The target is 2-phospho-L-lactate guanylyltransferase from Methanopyri.

Target sequence: MRFVVPFADRGDRKTRLSSCMDEETRERFALAMLRHVVRVLSKFGEVEVVTPDSSLSVPGTKVRRSDASLDELPLPDGEFGLVMSDLPLLSEEDVERALEGLKDADVVLCPSRRGGTSGVFVRKGVRFRPTFGGVSFPRNLRRAEKQGVEVAVVKSLGFFADVDEPEDLLDAALLGRREVAKIARSVVEV

Starting binder, the first template: SEAEKRYTPEEKKERERLMDKIARFLRERDEELYREFERMRARGEGYSVEGAFNYYDIDAKAVKKGIDVDEFEKVKPEVVKLALKVERRIALQ

Predicted complex (target, then binder):
Amino acid sequence: MRFVVPFADRGDRKTRLSSCMDEETRERFALAMLRHVVRVLSKFGEVEVVTPDSSLSVPGTKVRRSDASLDELPLPDGEFGLVMSDLPLLSEEDVERALEGLKDADVVLCPSRRGGTSGVFVRKGVRFRPTFGGVSFPRNLRRAEKQGVEVAVVKSLGFFADVDEPEDLLDAALLGRREVAKIARSVVEV
Amino acid sequence: SEAEKRYTPEEKKERERLMDKIARFLRERDEELYREFERMRARGEGYSVEGAFNYYDIDAKAVKKGIDVDEFEKVKPEVVKLALKVERRIALQ
């Protein structure tokens, strides 16, 4: 299985957290979440981080520099999983469920907070390009329907609970692990 | 249900407001999906995080029927967020 994890440039990371995190803390937190997602995905296959940041290095991954928008990311030709980096609660079980979904579907979609999409899994031989931003989950469902491909929806807290706004930090603080939880707890009034 | 008992009266009112929005949307567009949603609602599935996720099963069916769900897709995640808020409160006790 090949995974693509998009990751923002330095200075553009988690800017909606600026009311509760300074830039240095936002950088540390975004990287902590990325490392968590990479750790989980690496149990199931090779992970490629796609980012405009030419200086980024993430142990155990290939880092591809790209200025492409989320909608225009370079995607593998074969079977792949596109997974967001801001999923501090992502678990191995969540990924297993998404991969199991590909046994009976051409595309697996994972809904996230605020009507978004945090996971997109595409079966070998299927051509599908997801869209992002705003209320993307129903748009991705429509794209799949227009192509006549079979879609499965995999719902889990790990895919749902992306962290983008201050209220989201409580999930990471209470339910997260390691550095992600430590940073979130240092900011949430504990 | 046990999950329902964990909600404050204000939270129950908010949940019912969210459920009513989904129910009205579906009833106006597709009676079969409306009835499916109401059966799930009657079972109390929206009170737990896992149960609230089951409401996403309707999305793929609605899209396949050509129903535009963009305006109301924001409502289903709010049911999940409310359930998660309640579950987190219990975990803190």

All structures and binding changes here are computed rather than measured, and reflect how a structure prediction model judges each mutant's interface.

Good or bad for binding: F53G+K74F+V80W? The binder's F53, in helix 4, lies against target K155, S156, L157 and F160. In helix 5, its K74 touches target V135 and its V80 touches target F160.

Prediction: Bad, by a wide margin. G53 only grazes target K155, while F74 stays on V135 and W80 spreads over K155, S156 and F160. Stripping away the ring at 53 probably costs much hydrophobic packing, though the other edits may share the blame.

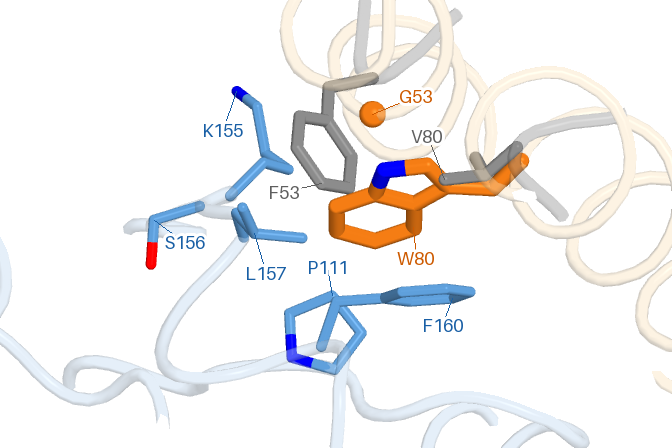
V80W and F53G, with old side chains in gray, new ones in orange, and target residues including K155, L157 and F160 in blue. Each close-up shows one of several predicted models, with close polar atoms joined by dashes; the text follows the consensus of the predictions, so the two can differ.

Is the D70W mutant an improvement over the template? The binder's D70, in helix 5, forms a salt bridge with target R142.

Prediction: No, it's a step backward. Tryptophan rests on target V135 but cannot pair with the arginine's charge. The new greasy contact seems to be worth less than the salt bridge.

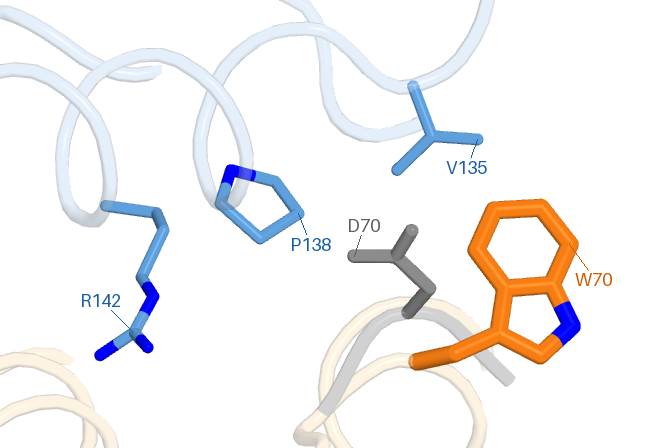
D70W beside target V135, P138 and R142.

Is D59M likely to make the binder stickier? Its D59, in helix 4, sits against target F137.

Prediction: No, likely less sticky. Methionine looks a natural partner for an aromatic ring, and it does touch F137. Elsewhere, despite some added packing, binder P77 leaves target F160 and binder K81 loses its salt bridge to target E167. Those distant shifts may matter, since the local contact doesn't explain the drop.

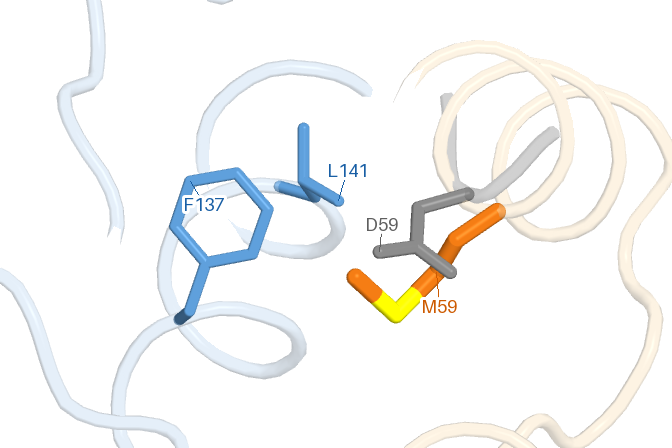
D59M with target F137 and L141.

If I58L+K81E were made, would binding suffer? The binder's I58, in helix 4, has no lasting contact with the target. Its K81, in helix 5, touches target R113 and F160 and pairs with E167, but lies near the positive R114.

Prediction: No, binding would improve, and both edits enter the template. L58 stays out of contact. E81 keeps the packing and forms a salt bridge with target R113, although it now lies near the negative D168. An acid plausibly suits a site with two neighboring target arginines better than lysine does.

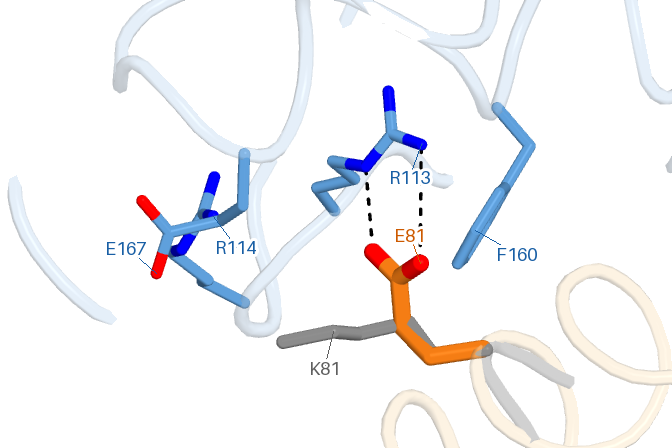
K81E among target R113, R114, F160 and E167.

Does F53A+E73M+E81A make this a weaker binder? Its F53 covers the target patch of K155, S156, L157 and F160. Its E73, in helix 5, touches target F137 and P138, and its E81 pairs with target R113.

Prediction: Yes, a much weaker binder. A53 reaches only target K155 and F160, M73 lies on V135 and P138, and A81 drops out of contact. Losing a large hydrophobic side chain and a salt bridge together is the likely cause, though the edits can't be separated.

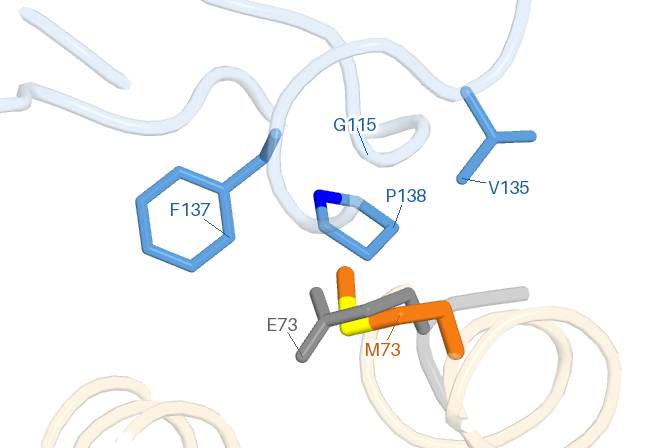
E73M near target V135, F137 and P138.

Would the binder bind better or worse after A91L? Its A91, near the end of helix 5, makes no consistent contact with the target.

Prediction: Better, so L91 joins the template. Leucine reaches target L175. The longer side chain probably extends the hydrophobic interface to a spot that alanine is too short to cover.

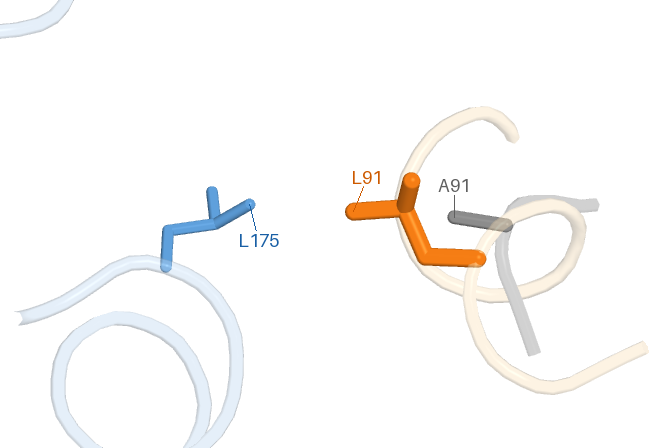
A91L next to target L175.

Good or bad for binding: F72M+E73T? Both sit in binder helix 5, where F72 is off the interface and E73 now touches target V135 and P138.

Prediction: Neither good nor bad, and the template stays as it is. M72 remains out of contact, T73 holds on to target P138, and binder V69 slips off that proline. The long acidic side chain at 73 appears dispensable.

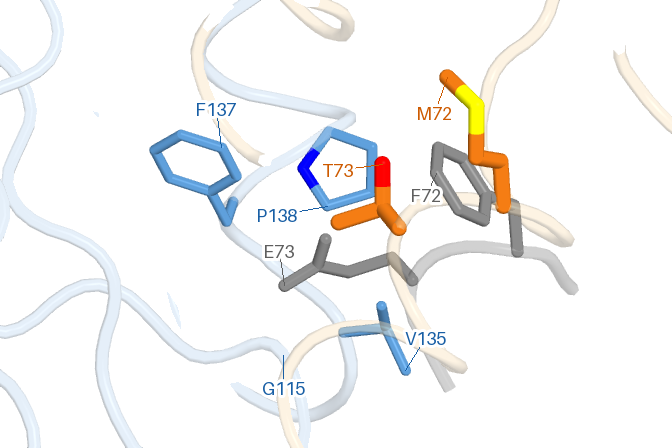
E73T and F72M, shown with target V135, F137 and P138.

Is the F53N+Y56K+L84D mutant an improvement over the template? The binder's F53 covers the patch around target F160. Its Y56, a turn along helix 4, touches target P111, F137 and K155, and its L84, in helix 5, touches target L157.

Prediction: No, it's a big step backward. The model can't place this binder reliably, so there are no new contacts to read. Putting polar and charged groups against a largely hydrophobic surface probably undermines the center of the interface, because they must shed water for little return.

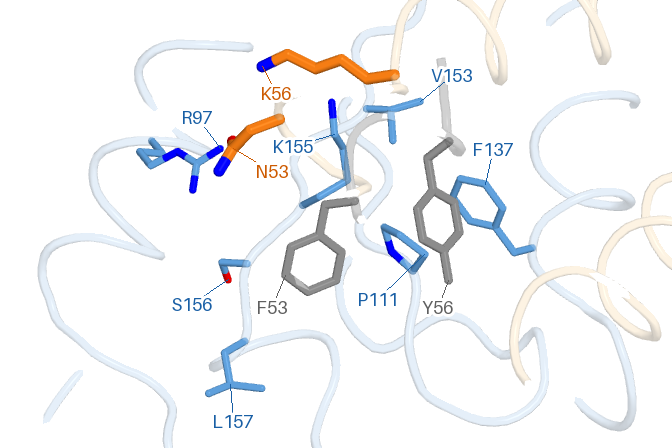
Y56K and F53N, laid onto the template's pose, near target P111, F137, K155 and L157.

Is E81K likely to make the binder stickier? Its E81 touches target R113 and F160 and forms a salt bridge with the arginine.

Prediction: No, likely less sticky. Lysine recovers the bridge to target E167, but gives up the contacts with R113 and F160 and sits near the positive R114. Since binder L58 is still present, this reversal isolates position 81 and shows that the glutamate helps in its own right.

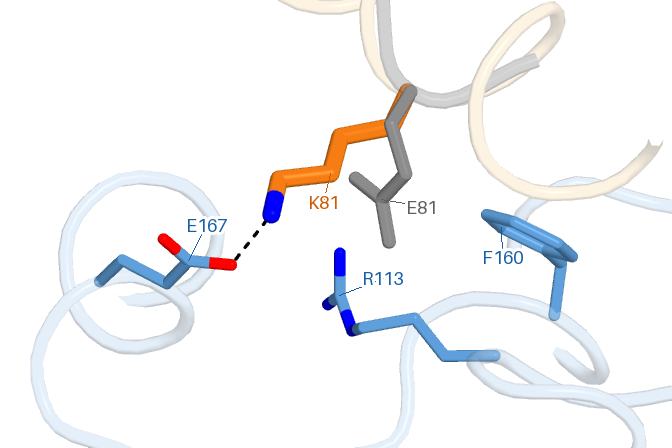
E81K alongside target R113, F160 and E167.

If A60V+E73T+P77A were made, would binding suffer? The binder's A60, in helix 4, just brushes target L141. In helix 5, its E73 touches target V135 and P138, and its P77 rests on target F160.

Prediction: No, binding would improve, and all three edits carry forward. V60 lightly touches target L141 and V153, T73 lies on F137 and P138, and A77 stays on F160. Binder D70 also picks up target V135. Proline lacks the backbone NH that a helix uses for hydrogen bonding, so alanine may help helix 5 settle, but this mutant alone can't assign the credit.

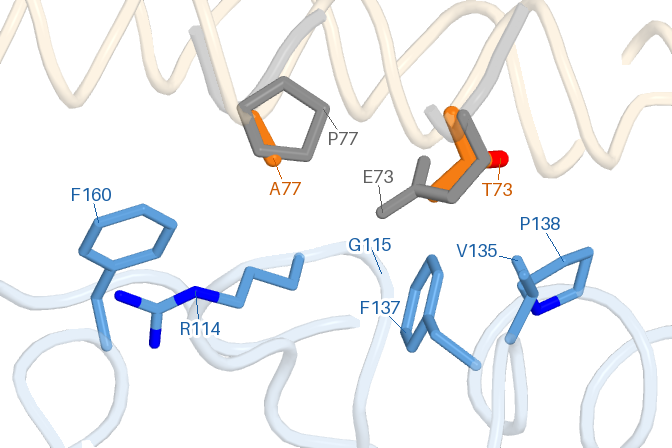
E73T and P77A with target V135, F137, P138 and F160.

Does F53L+V60A+L91A make this a weaker binder? Its F53 spans target K155, S156, L157 and F160, its V60 grazes L141 and V153, and its L91 meets L175.

Prediction: Not weaker, just equivalent, so the template is kept. L53 retains that packing except for target L157, which binder V49 takes over. Leucine thus seems large enough to stand in for the ring. A60 and A91 make only glancing contacts, and it is unclear why giving up the previously helpful L91 carries no net cost here.

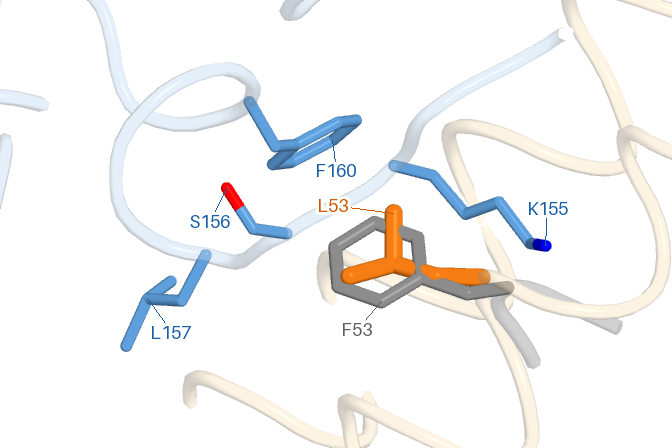
F53L facing target K155, S156, L157 and F160.

Would the binder bind better or worse after Y56F? Its Y56 nestles among target P111, F137 and K155.

Prediction: Neither, it should be similar, and the template keeps tyrosine. Phenylalanine touches the same target residues, which suggests that the ring does the work and the hydroxyl adds little.

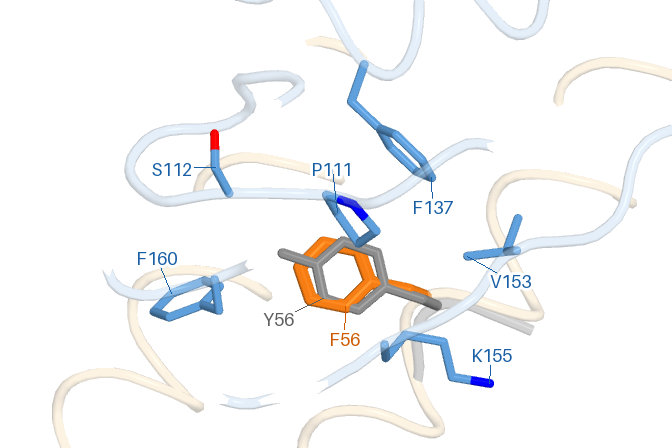
Y56F amid target P111, F137, K155 and F160.

Good or bad for binding: F53V+V69R? The binder's F53 lies on the patch around target F160, while its V69, in the loop between helices 4 and 5, touches target P138.

Prediction: Very bad. V53 reaches only target K155 and F160, and R69 finds no stable partner. The salt bridges from binder K64 to target E145 and from binder D70 to target R142 both disappear. Valine may be too short for the patch, and arginine may disturb the charge pairs around the loop, but neither edit is tested alone.

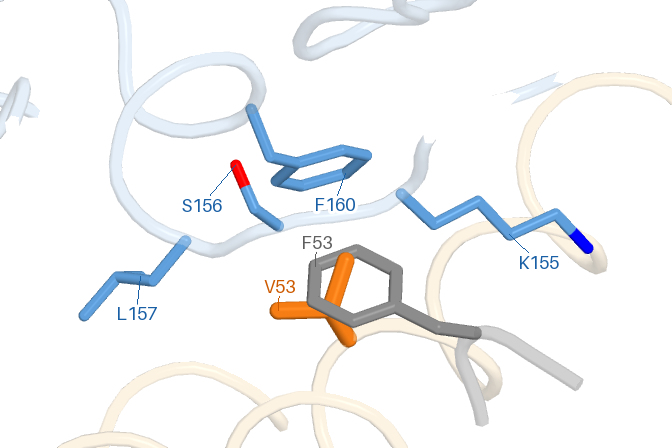
F53V opposite target K155, S156, L157 and F160.

Is the M40R+V49I+F53L+Y56F mutant an improvement over the template? The binder's M40, in helix 3, and V49, in helix 4, have no lasting target contacts. Its F53 covers target K155, S156, L157 and F160, and its Y56 touches P111, F137 and K155.

Prediction: Yes, an improvement, and this becomes the template. L53 gives up target L157, I49 takes it over, and F56 adds F160. R40 stays off the interface, and binder D57 loses its salt bridge to target K155. F53L and Y56F each appear earlier in neutral mutants, so the gain may come from I49 fitting together with them, though a role for R40 can't be excluded.

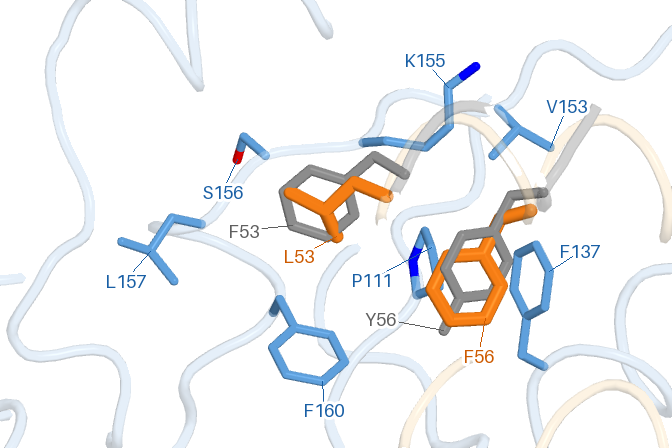
Y56F and F53L with target P111, F137, K155, L157 and F160.

Is L53V+F56V+E81L+L84F likely to make the binder stickier? Its L53 and F56 share target K155 and F160, its E81 pairs with target R113, and its L84 touches target L157 and D171.

Prediction: No, likely less sticky. V53 loses target S156, while V56 keeps its partners with a smaller side chain. L81 touches target R113 and R114 without a salt bridge, and F84 adds R113 and A161. Binder I49 also comes off target L157. The new ring apparently can't make up for thinner packing along helix 4 and the missing charge pair.

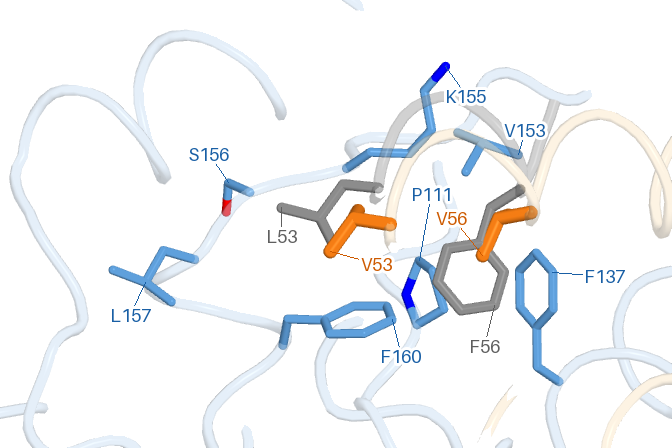
F56V and L53V near target P111, F137, K155, S156 and F160.

If D70E+A77N+V80I+E81L were made, would binding suffer? The binder's D70 and E81 pair with target R142 and R113 respectively, and its A77 and V80 both lie on target F160.

Prediction: Yes, binding would suffer. N77 gains a hydrogen bond to the backbone of target R114, and I80 stays on F160. However, neither E70 nor L81 forms a salt bridge, and binder K64 loses its bridge to target E145. These losses probably outweigh the hydrogen bond. Keeping the charge at 70 does not guarantee keeping the pairing.

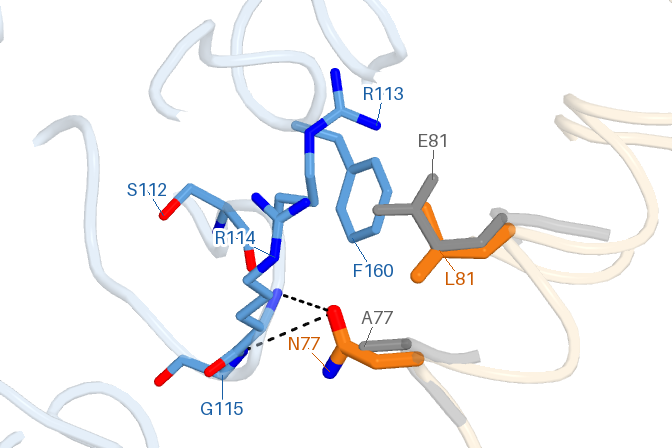
A77N and E81L beside target R113, R114 and F160.

Does V80F make this a weaker binder? Its V80 rests against target F160.

Prediction: Yes, a weaker binder. F80 touches target L157 as well as F160, but binder A77 and E81 both come off F160, and binder K74 leaves target V135. The bulky ring seems to act as a wedge, gaining contact at its neighbors' expense.

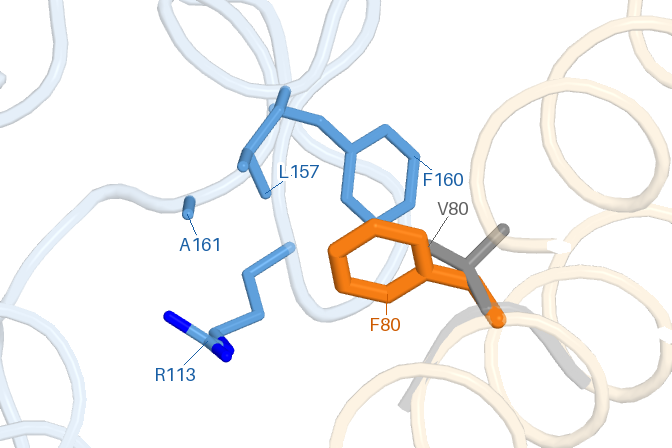
V80F with target R113, L157, F160 and A161.

Would the binder bind better or worse after A77P? Its A77 touches target F160 from within helix 5.

Prediction: Worse. Proline still touches F160, while target V135 trades binder D70 for T73. These small shifts explain little, so proline's strain on the helix is the likelier cause. The reversal supports a contribution from P77A to the earlier gain.

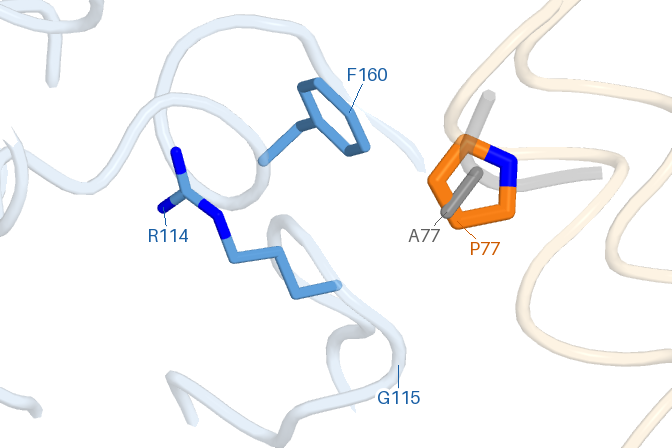
A77P near target R114, G115 and F160.

The best design overall is the template that emerges from M40R+V49I+F53L+Y56F. It also carries I58L, A60V, E73T, P77A, K81E and A91L, and is predicted to bind far better than the starting design, with a confidently modelled interface.

Final sequence: SEAEKRYTPEEKKERERLMDKIARFLRERDEELYREFERRRARGEGYSIEGALNYFDLDVKAVKKGIDVDEFTKVKAEVVELALKVERRILLQ

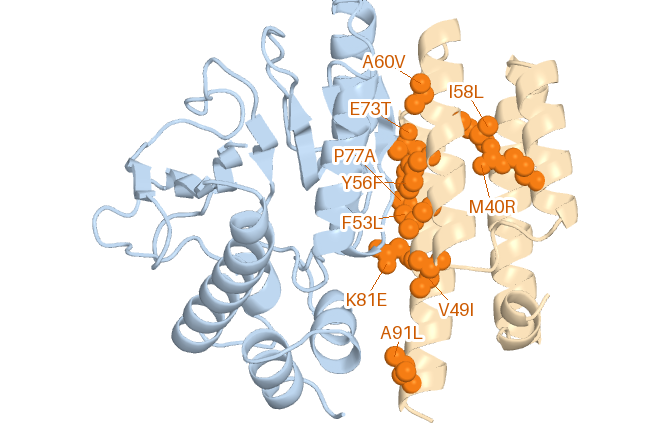
The whole final complex, with the target in pale blue, the binder in pale orange, and side chains that differ from the start as orange spheres.

So what does this target want? The predictions favor a hydrophobic face on binder helices 4 and 5, laid across target P111, F137, L157 and F160. Binder position 53 does best with a substantial nonpolar side chain, either phenylalanine or leucine, with isoleucine at 49 alongside leucine in the best design. Position 56 accepts phenylalanine or tyrosine. Close to target F160, modest sizes fare best on helix 5: alanine at 77 and valine at 80. Binder leucines at 84 and 91 extend the packing to target L157 and L175, though the benefit at 91 may depend on context.

Around that core, the predictions favor acids facing the target's arginines, with glutamate at binder 81 for R113 and aspartate at binder 70 for R142. The best design also pairs binder K64 with target E145, and binder R88 with target E167 and D171, although no mutant tests those positions.

The predictions argue against proline at 77, an aromatic ring at 80, methionine at 59, and trading away the salt bridges at 70 and 81. Every mutant with a small or polar residue at 53 also loses ground, though always in company with other edits. A new contact is best judged together with the contacts it displaces.